Supplementary Note: Sequential redesign of a helical minibinder against a DUF4377 domain-containing protein

The target is a DUF4377 domain-containing protein from Flavobacteriaceae, and the sequence used may be one domain of it. The site combines strand residues (Y51, N53, F63, V65, E67), short helical stretches (V7, T10, F11, C99, D100) and loops (D17 to F22, F55 to M61). Much of it is greasy and aromatic. Acidic residues lie among these surfaces at D17, D18, E21, E67 and D100, with basic R30 and R89 nearby.

Target sequence: MALALIVILTFSNCSGDDSFEFSPDPTCGRNINFIVEVIPEGAGIVNRSEYVNSFGLNGLMPFQVIEYFAIPADGYQFIKWDLAPIADREENPISLIPCDINPVYTTVRIKAIFELREE

The binder is a 78-residue helical minibinder whose first and third helices face the target.

Starting binder sequence: NVPPEEIRRLRVNARILRRFIRRFFRQVGNDRLLRRFLRRLRRIEARADDPRARERLIRLFEDFVRVVEAYQAAAAQQ

Modelled complex:
């Protein structure tokens, strides 16, 4: 497809400090170890799902997207994600794109922070 | 009513498109078009719950590709 080829060619010709790699590989060659932790222990669970992005008419930008869902145990509420070395996030679920992660990082720690629900 | 998952997917696609726009216009040195495309993208994100938000984002992407094609055509004639 002309649009997909033009976008791919444009980004395959780009160089510099960008974290995106121009590749048909949805993970951009990344093998990132995601370590999930629930805090405090037993306060909830974390479900993972993933899909390959299919934005546009022809599935342009087919990057892998990983979603993490924090589900509180009875009596708990979800507070935030601690995503060291990335900044804390409060959205639930959180969407991560391996191609968007700085290639220097091979491990990402995902901490789902819960607290007892206020009465 | 736009399902929350569609809003999330729109925001993911906007994040990806923002990086492509910045990378391309930084490479070719066109700050005016960079600001124009980023402004338009921010307006779409501000109304991500609008049922037409996805269509607007697709149109923005198509307009961006047309500009890329114009630069590539100009470069090929040198």
């Amino acid at each position: 497809m002309a649009l997909a080829l033009i976008v791919i060619l444009t980004f395959s010709n780009c160089s510099g400090d960008d974290s995106f790699e121009f590749s048909p590989d949805p993970t951009c060659g990344r093998n990132i170890n995601f370590i999930v932790e629930v805090i405090p222990e037993g306060a909830g669970i974390v479900n993972r799902s993933e899909y390959v992005n299919s934005f546009g008419l022809n599935g342009l930008m087919p990057f892998q997207v990983i979603e993490y869902f924090a589900i509180p145990a009875d009596g708990y509420q979800f507070i935030k994600w601690d995503l060291a070395p990335i900044a804390d996030r409060e959205e639930n679920p959180i969407s991560l794109i391996p191609c968007d992660i700085n290639p220097v990082y091979t491990t990402v720690r995902i901490k789902a922070i819960f607290e007892l629900r206020e009465e | 009513n736009v399902p929350p998952e569609e809003i999330r997917r729109l925001r993911v696609n906007a994040r990806i498109l923002r990086r492509f726009i910045r990378r391309f216009f930084r490479q070719v040195g066109n700050d005016r078009l960079l600001r124009r495309f980023l402004r338009r993208l921010r307006r779409i994100e501000a109304r991500a719950d609008d049922p037409r938000a996805r269509e607007r984002l697709i149109r923005l992407f198509e307009d961006f590709v047309r500009v890329v094609e114009a630069y590539q055509a100009a470069a090929a004639q040198q």

All structures and outcomes described here were computed, not measured, so every ranking is a prediction. Both chains contain an F20 and a V65, among other shared names, so target residues are always labelled as such. Each round was compared with the parent sequence, meaning the best design up to that point.

1. Round 1 combined R8A, R23I and V68N. In the parent sequence, R8 on helix 1 formed a salt bridge with target E67 and lay against target P93. R23, further along that helix, contacted target F11 and F20 and hydrogen-bonded to the backbone of F20. V68 on helix 3 had no lasting contact. The triple variant was predicted to bind worse, and the parent sequence was kept. The model did not settle on a reliable placement for it, but alanine and isoleucine cannot carry the charge that the two arginines supplied, which may have contributed.

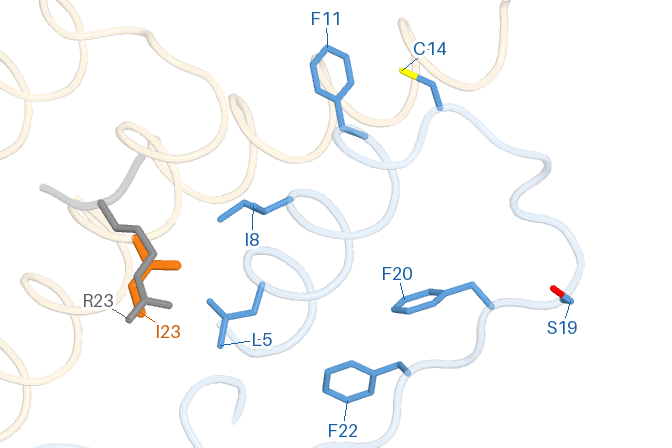
Close-up of R23I, with the old side chain in gray, the new one in orange and target residues, including F11, F20 and F22, in blue. Dashes in these pictures mark polar contacts in a single prediction; the discussion ignores those that don't recur across predictions.

2. Round 2 paired V12W with R23W. V12 sat on helix 1 against target V65 and I97, while R23 held the contacts described above. By the model, this pair was much less likely to bind, and the parent sequence stood. No dependable pose was available to show where the tryptophans went. One possible reason is size, since tryptophan is far bulkier than the valine that had fitted between two aliphatic target residues.

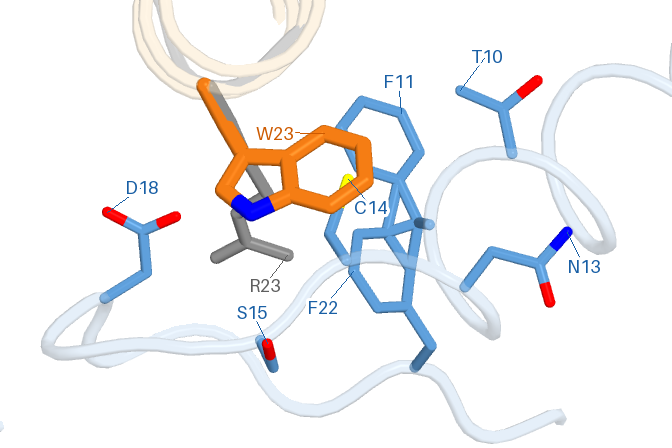
Close-up of R23W, laid onto the earlier design's pose, with target F11, D18 and F22 among the residues drawn.

3. Round 3 joined R8K to R26I. R8 again supplied the salt bridge to target E67 and the contact with P93, whereas R26, also on helix 1, had no steady partner. Predicted affinity decreased, so neither edit was carried forward. Lysine keeps the positive charge, so loss of charge at position 8 cannot be the explanation. With no trustworthy placement, the contacts leave the result unexplained.

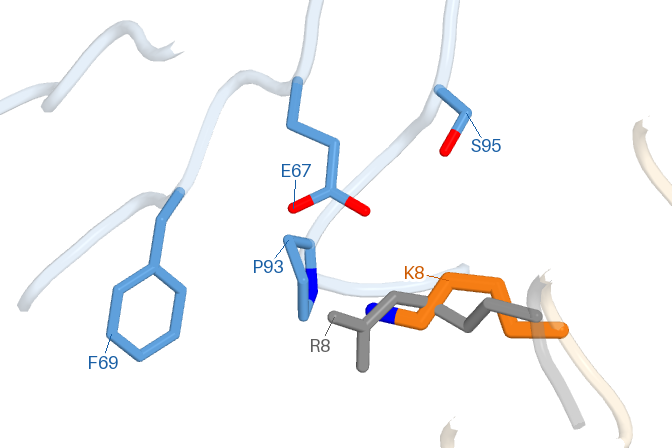
Close-up of R8K beside target E67, F69, P93 and S95.

4. Round 4 made three edits on helix 1: R8P, R15P and R23K. R15 formed a salt bridge with target D100, hydrogen-bonded to the backbone of S95 and touched I97, although target R89 brought a like charge close by. R8 and R23 had their earlier roles. The variant scored below the parent sequence, which was retained. Its pose was unreliable, but proline generally disrupts the middle of a helix, so the two prolines may have disturbed the helix that carries most of the contacts.

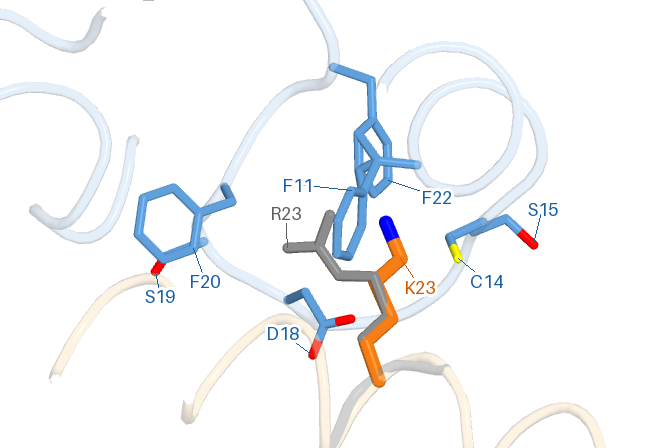
Close-up of R23K, laid onto the earlier design's pose, with target F11, D18, F20 and F22 among the residues drawn.

5. Round 5 brought together R9L, F24L and I58G. R9 on helix 1 lay against target Y51, F24 had no steady contact, and I58 on helix 3 rested on target F55 and G56. The combination was predicted to diminish binding and was set aside. No firm pose came with it. Glycine removes the whole side chain at position 58 and tends to loosen helices, a plausible but unisolated cause.

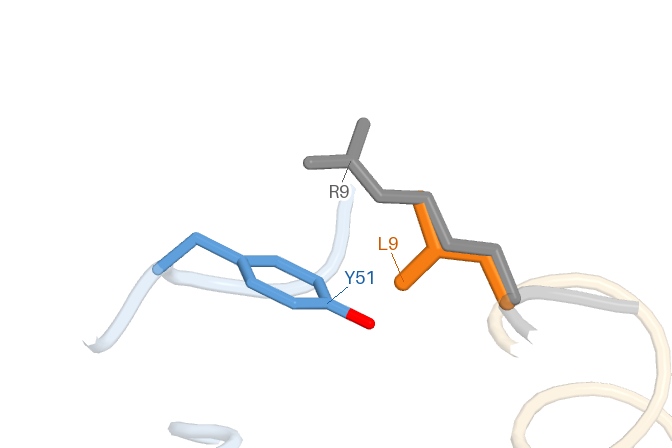
Close-up of R9L, laid onto the earlier design's pose, beside target Y51.

6. Round 6 tested R9N with L57V. R9 covered target Y51, and L57 on helix 3 packed against target F55. This pair, too, was less likely to bind according to the model, leaving the parent sequence as it was. The new contacts could not be read with confidence. Both replacements are shorter than the originals, so reduced reach toward the two aromatic target residues is a possible reason.

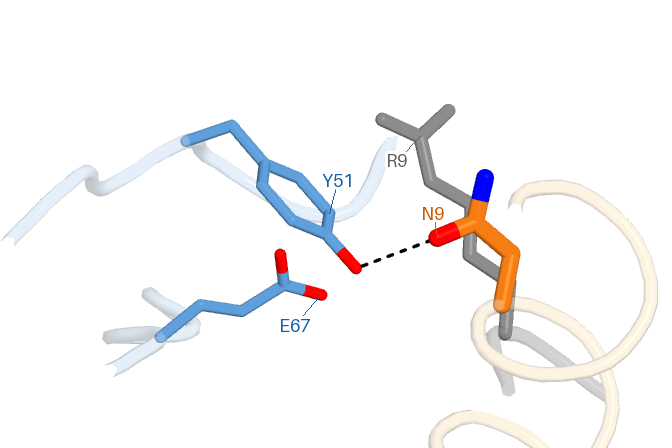
Close-up of R9N beside target Y51 and E67.

7. Round 7 introduced I16Y, I58N and Q72N. I16, in the middle of helix 1, touched target F20, M61, F63 and I97; I58 lay on F55 and G56; Q72 on helix 3 had no steady contact. The variant was predicted to bind better and became the new parent sequence. The pose shifted. Y16 now met target F55, F63, I97, C99 and D100, and N58 hydrogen-bonded to the backbone of G56, while N72 still had no steady partner. Tyrosine's larger, aromatic side chain probably suits this mixed surface, though the three edits were not separated.

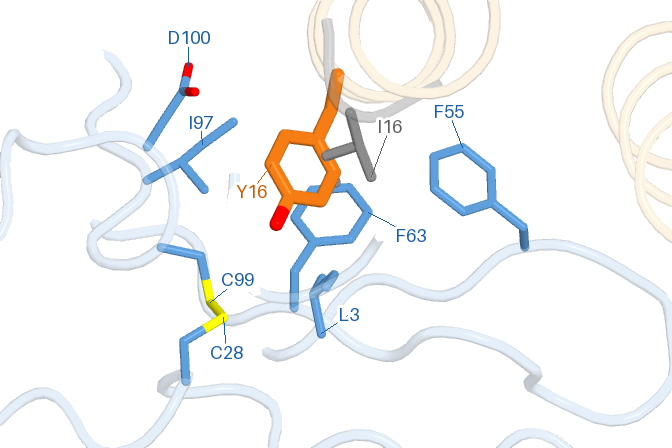
Close-up of I16Y, with target F55, F63, I97, C99 and D100 among the residues drawn.

8. Round 8 combined R9L with E62R. R9 still lay on target Y51, and E62 on helix 3 made only slight contact with target G56 and L57. Predicted affinity fell sharply, and both edits were dropped. The model offered no secure arrangement for the variant. Leucine gives up the positive charge at position 9 and arginine reverses the charge at position 62, so altered electrostatics may be involved.

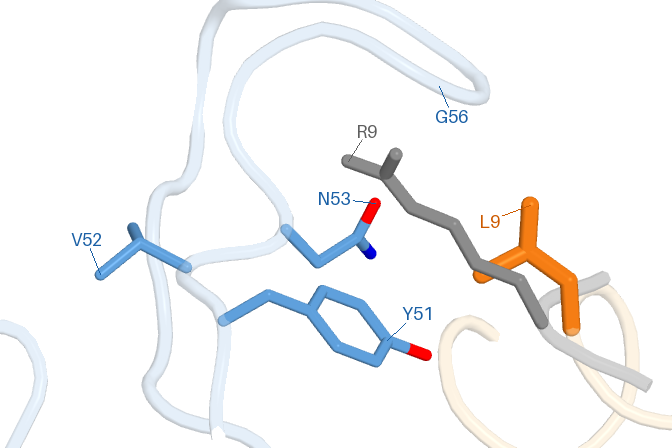
Close-up of R9L beside target Y51, V52, N53 and G56.

9. Round 9 altered three helix 1 arginines through R9A, R15F and R23Y. R9 rested on target Y51, R15 was near the like-charged target R89, and R23 had no lasting contact in this parent sequence. The triple variant scored far below it and was not kept. Its placement was uncertain. Three positive charges disappeared together beside a target site with several acidic residues, which may account for part of the drop.

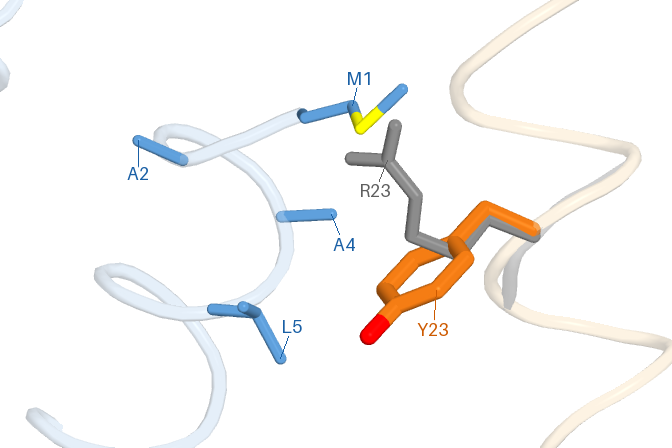
Close-up of R23Y, laid onto the earlier design's pose, with target M1, A2, A4 and L5 drawn.

10. Round 10 tried Q27W and E62T. Q27, near the end of helix 1, had no steady contact, and E62 touched target G56 and L57 only lightly. The model saw essentially no change, so the parent sequence remained in place. W27 did gain contact with target D18, S19 and F20, while T62 had no lasting partner. Y16 exchanged target F55 for M61 as the pose shifted. The added aromatic surface may simply have been offset by changes elsewhere.

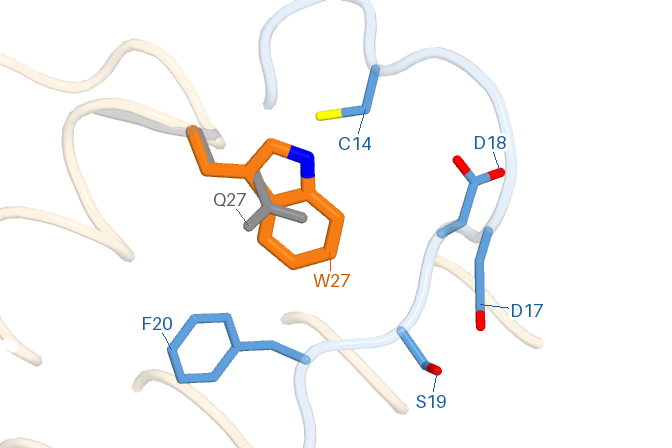
Close-up of Q27W, with the old binder laid onto the new pose, beside target C14, D17, D18, S19 and F20.

11. Round 11 returned to position 27 with Q27K, joined by A75V near the end of helix 3. Neither original residue had a steady contact. This variant was more likely to bind, by the model, and replaced the parent sequence. K27 hydrogen-bonded to the backbone of target D18 and lay against F20, while V75 made light contact around C14 and D17 to S19. Lysine's positive charge probably suits this acidic loop, although A75V and a shifted pose may also have helped.

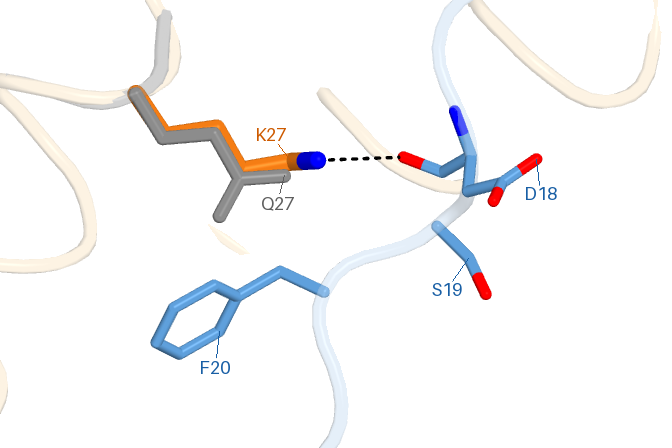
Close-up of Q27K, with the old binder laid onto the new pose, beside target D18, S19 and F20.

12. Round 12 paired N13D with F61A. N13 on helix 1 hydrogen-bonded to target N53 and touched F55; F61 on helix 3 packed against target F55, L57, L60 and M61. Together the edits were predicted to weaken binding, and the parent sequence was retained. D13 kept the hydrogen bond and added contact with F63, but A61 reached only F55. The smaller alanine surface is a possible cause, though the pair cannot be pulled apart here.

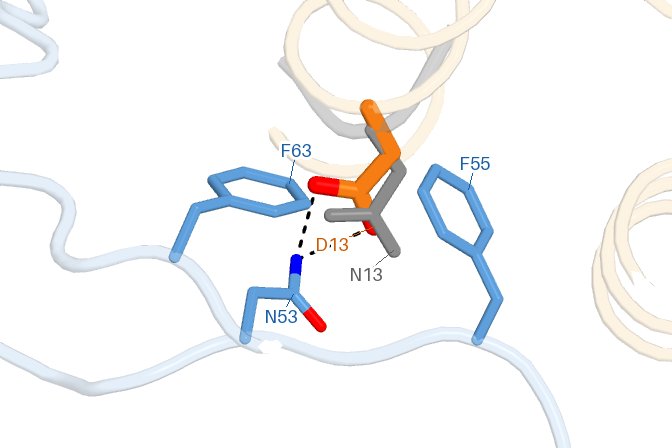
Close-up of N13D beside target N53, F55 and F63.

13. Round 13 joined R23Q, F61H and Y71D. R23 lay on target F20, and F61 had the broad contacts just described. Y71 on helix 3 touched target F11 and C14 and hydrogen-bonded to the backbone of D18. Binding was predicted to be much poorer, so none of the edits advanced. Q23 barely reached F20, H61 kept F55 and M61 and hydrogen-bonded to the backbone of G56, and D71 lost all steady contact. An added negative charge near target D18 is a likely contributor.

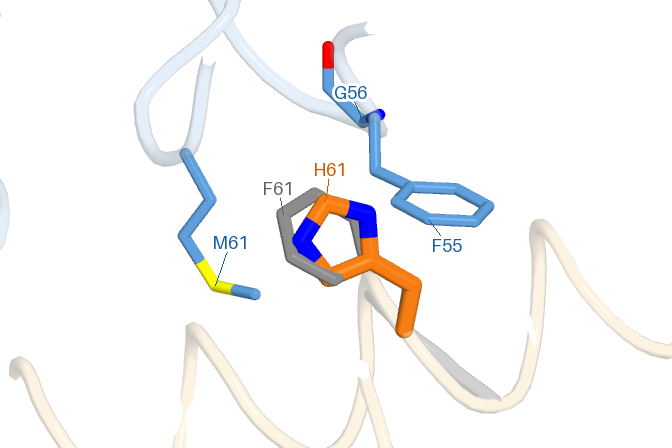
Close-up of F61H, with the old binder laid onto the new pose, beside target F55, G56 and M61.

14. Round 14 reversed one earlier edit with Y16I and added N72Q. Y16 contacted target M61, F63, I97, C99 and D100, while N72 now touched S19 and hydrogen-bonded to the backbone of F20. The pair scored far below the parent sequence, which stayed in force. I16 kept M61, F63 and I97 but lost C99 and D100, and Q72 had only faint contact with L5. Loss of the larger aromatic side chain and of the polar contact at position 72 may both matter.

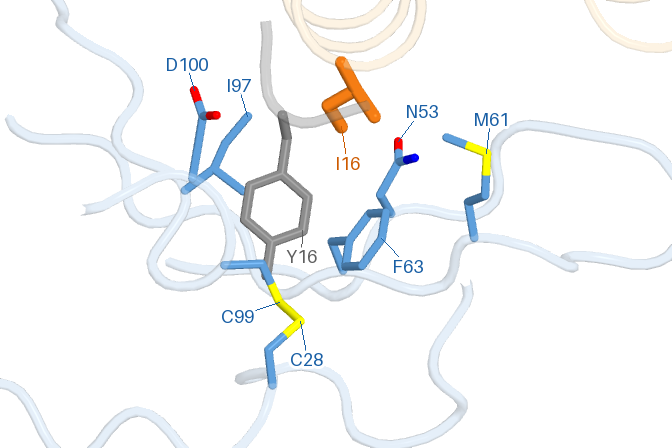
Close-up of Y16I, with target M61, F63, I97, C99 and D100 among the residues drawn.

15. Round 15 brought back N13D, now with F20Q and Q77A. N13 held target N53 and F55, binder F20 on helix 1 packed against target F20, F22 and M61, and Q77 near the chain's end had no steady contact. Predicted affinity increased, and the triple variant became the parent sequence. D13 again kept N53 and F55 and added F63. Q20 retained only M61, A77 remained without a partner, and V12 gained S95. The contacts do not show which edit helped, or why losing an aromatic residue was tolerated.

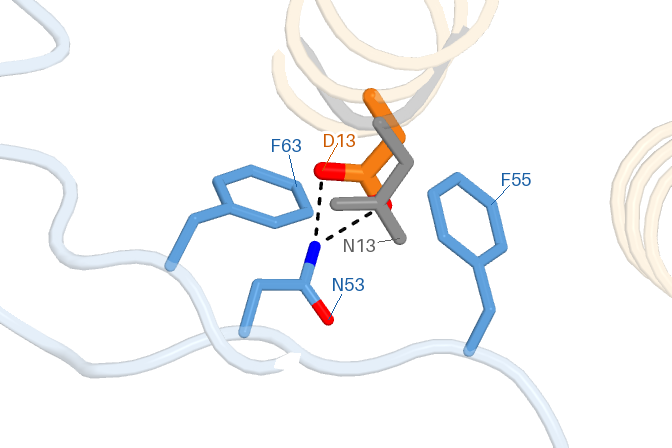
Close-up of N13D beside target N53, F55 and F63.

16. Round 16 revisited F61A, this time with F64L. F61 touched target F55, G56, L60 and M61, and F64, also on helix 3, lay against target F22. The pair was predicted to boost binding and was carried forward. A61 kept only F55, and L64 stayed on F22. Elsewhere, L17 gained M61 and N58 gained F55, while Y16 lost M61. Smaller side chains may have allowed a better overall fit, but the contacts alone do not establish this.

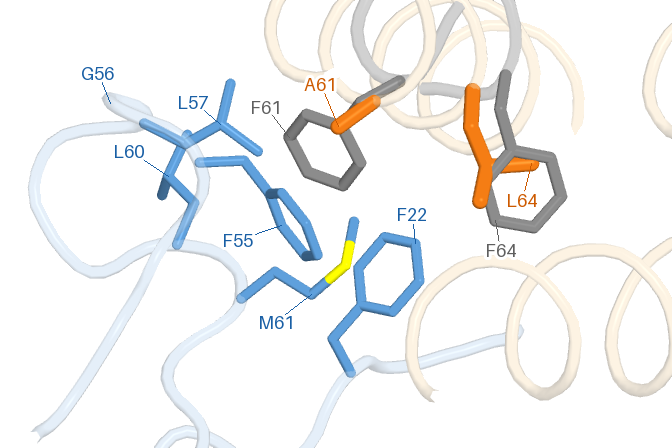
Close-up of F61A and F64L, with target F22, F55, L60 and M61 among the residues drawn.

The design from round 16 was the overall best, and it was predicted to bind far better than the starting sequence.

Final binder sequence: NVPPEEIRRLRVDARYLRRQIRRFFRKVGNDRLLRRFLRRLRRIEARADDPRARERLNRLAEDLVRVVEAYNAAVAAQ

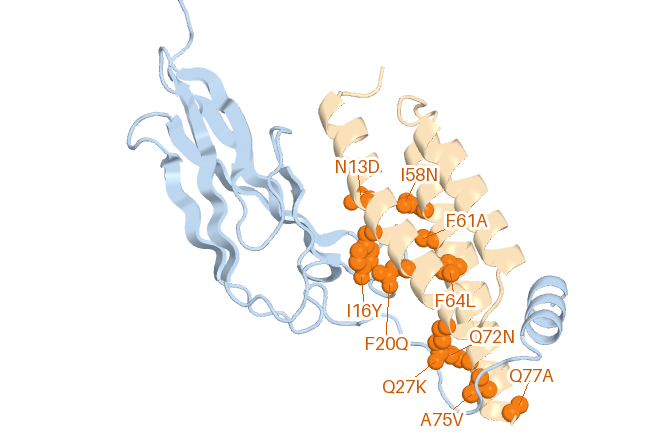
The whole final complex, with the target in pale blue, the binder in pale orange and side chains that differ from the start shown as orange spheres.

Taken together, the predictions favor a binder whose first helix carries a mostly basic, partly aromatic face. Positions 8 and 9 are best left as arginine: in the final model both pair with target E67, and every set that replaced either one scored lower, even when lysine kept the charge at position 8. Arginine is also favored at 15 and 23, although those replacements always came with others. At 16 a large aromatic residue is preferred, since tyrosine arrived with a gain and its reversal to isoleucine came with a large loss, each time alongside other edits. Position 12 suits a modest aliphatic residue facing target V65 and I97. Position 27 favors lysine beside target D18 and F20; tryptophan there came with no clear change.

On the third helix, the predictions favor tyrosine at 71 and asparagine at 72, which reach the target loop from D18 to F20, and small to medium aliphatic residues near target F22. Some preferences depend on context. Aspartate at 13 and alanine at 61 lost together but appeared in separate, later gains, so neither can be judged alone. The changes to avoid are prolines within helix 1, loss of its arginines, and negative charge at position 71 near target D18, with the caution that none was tested in isolation.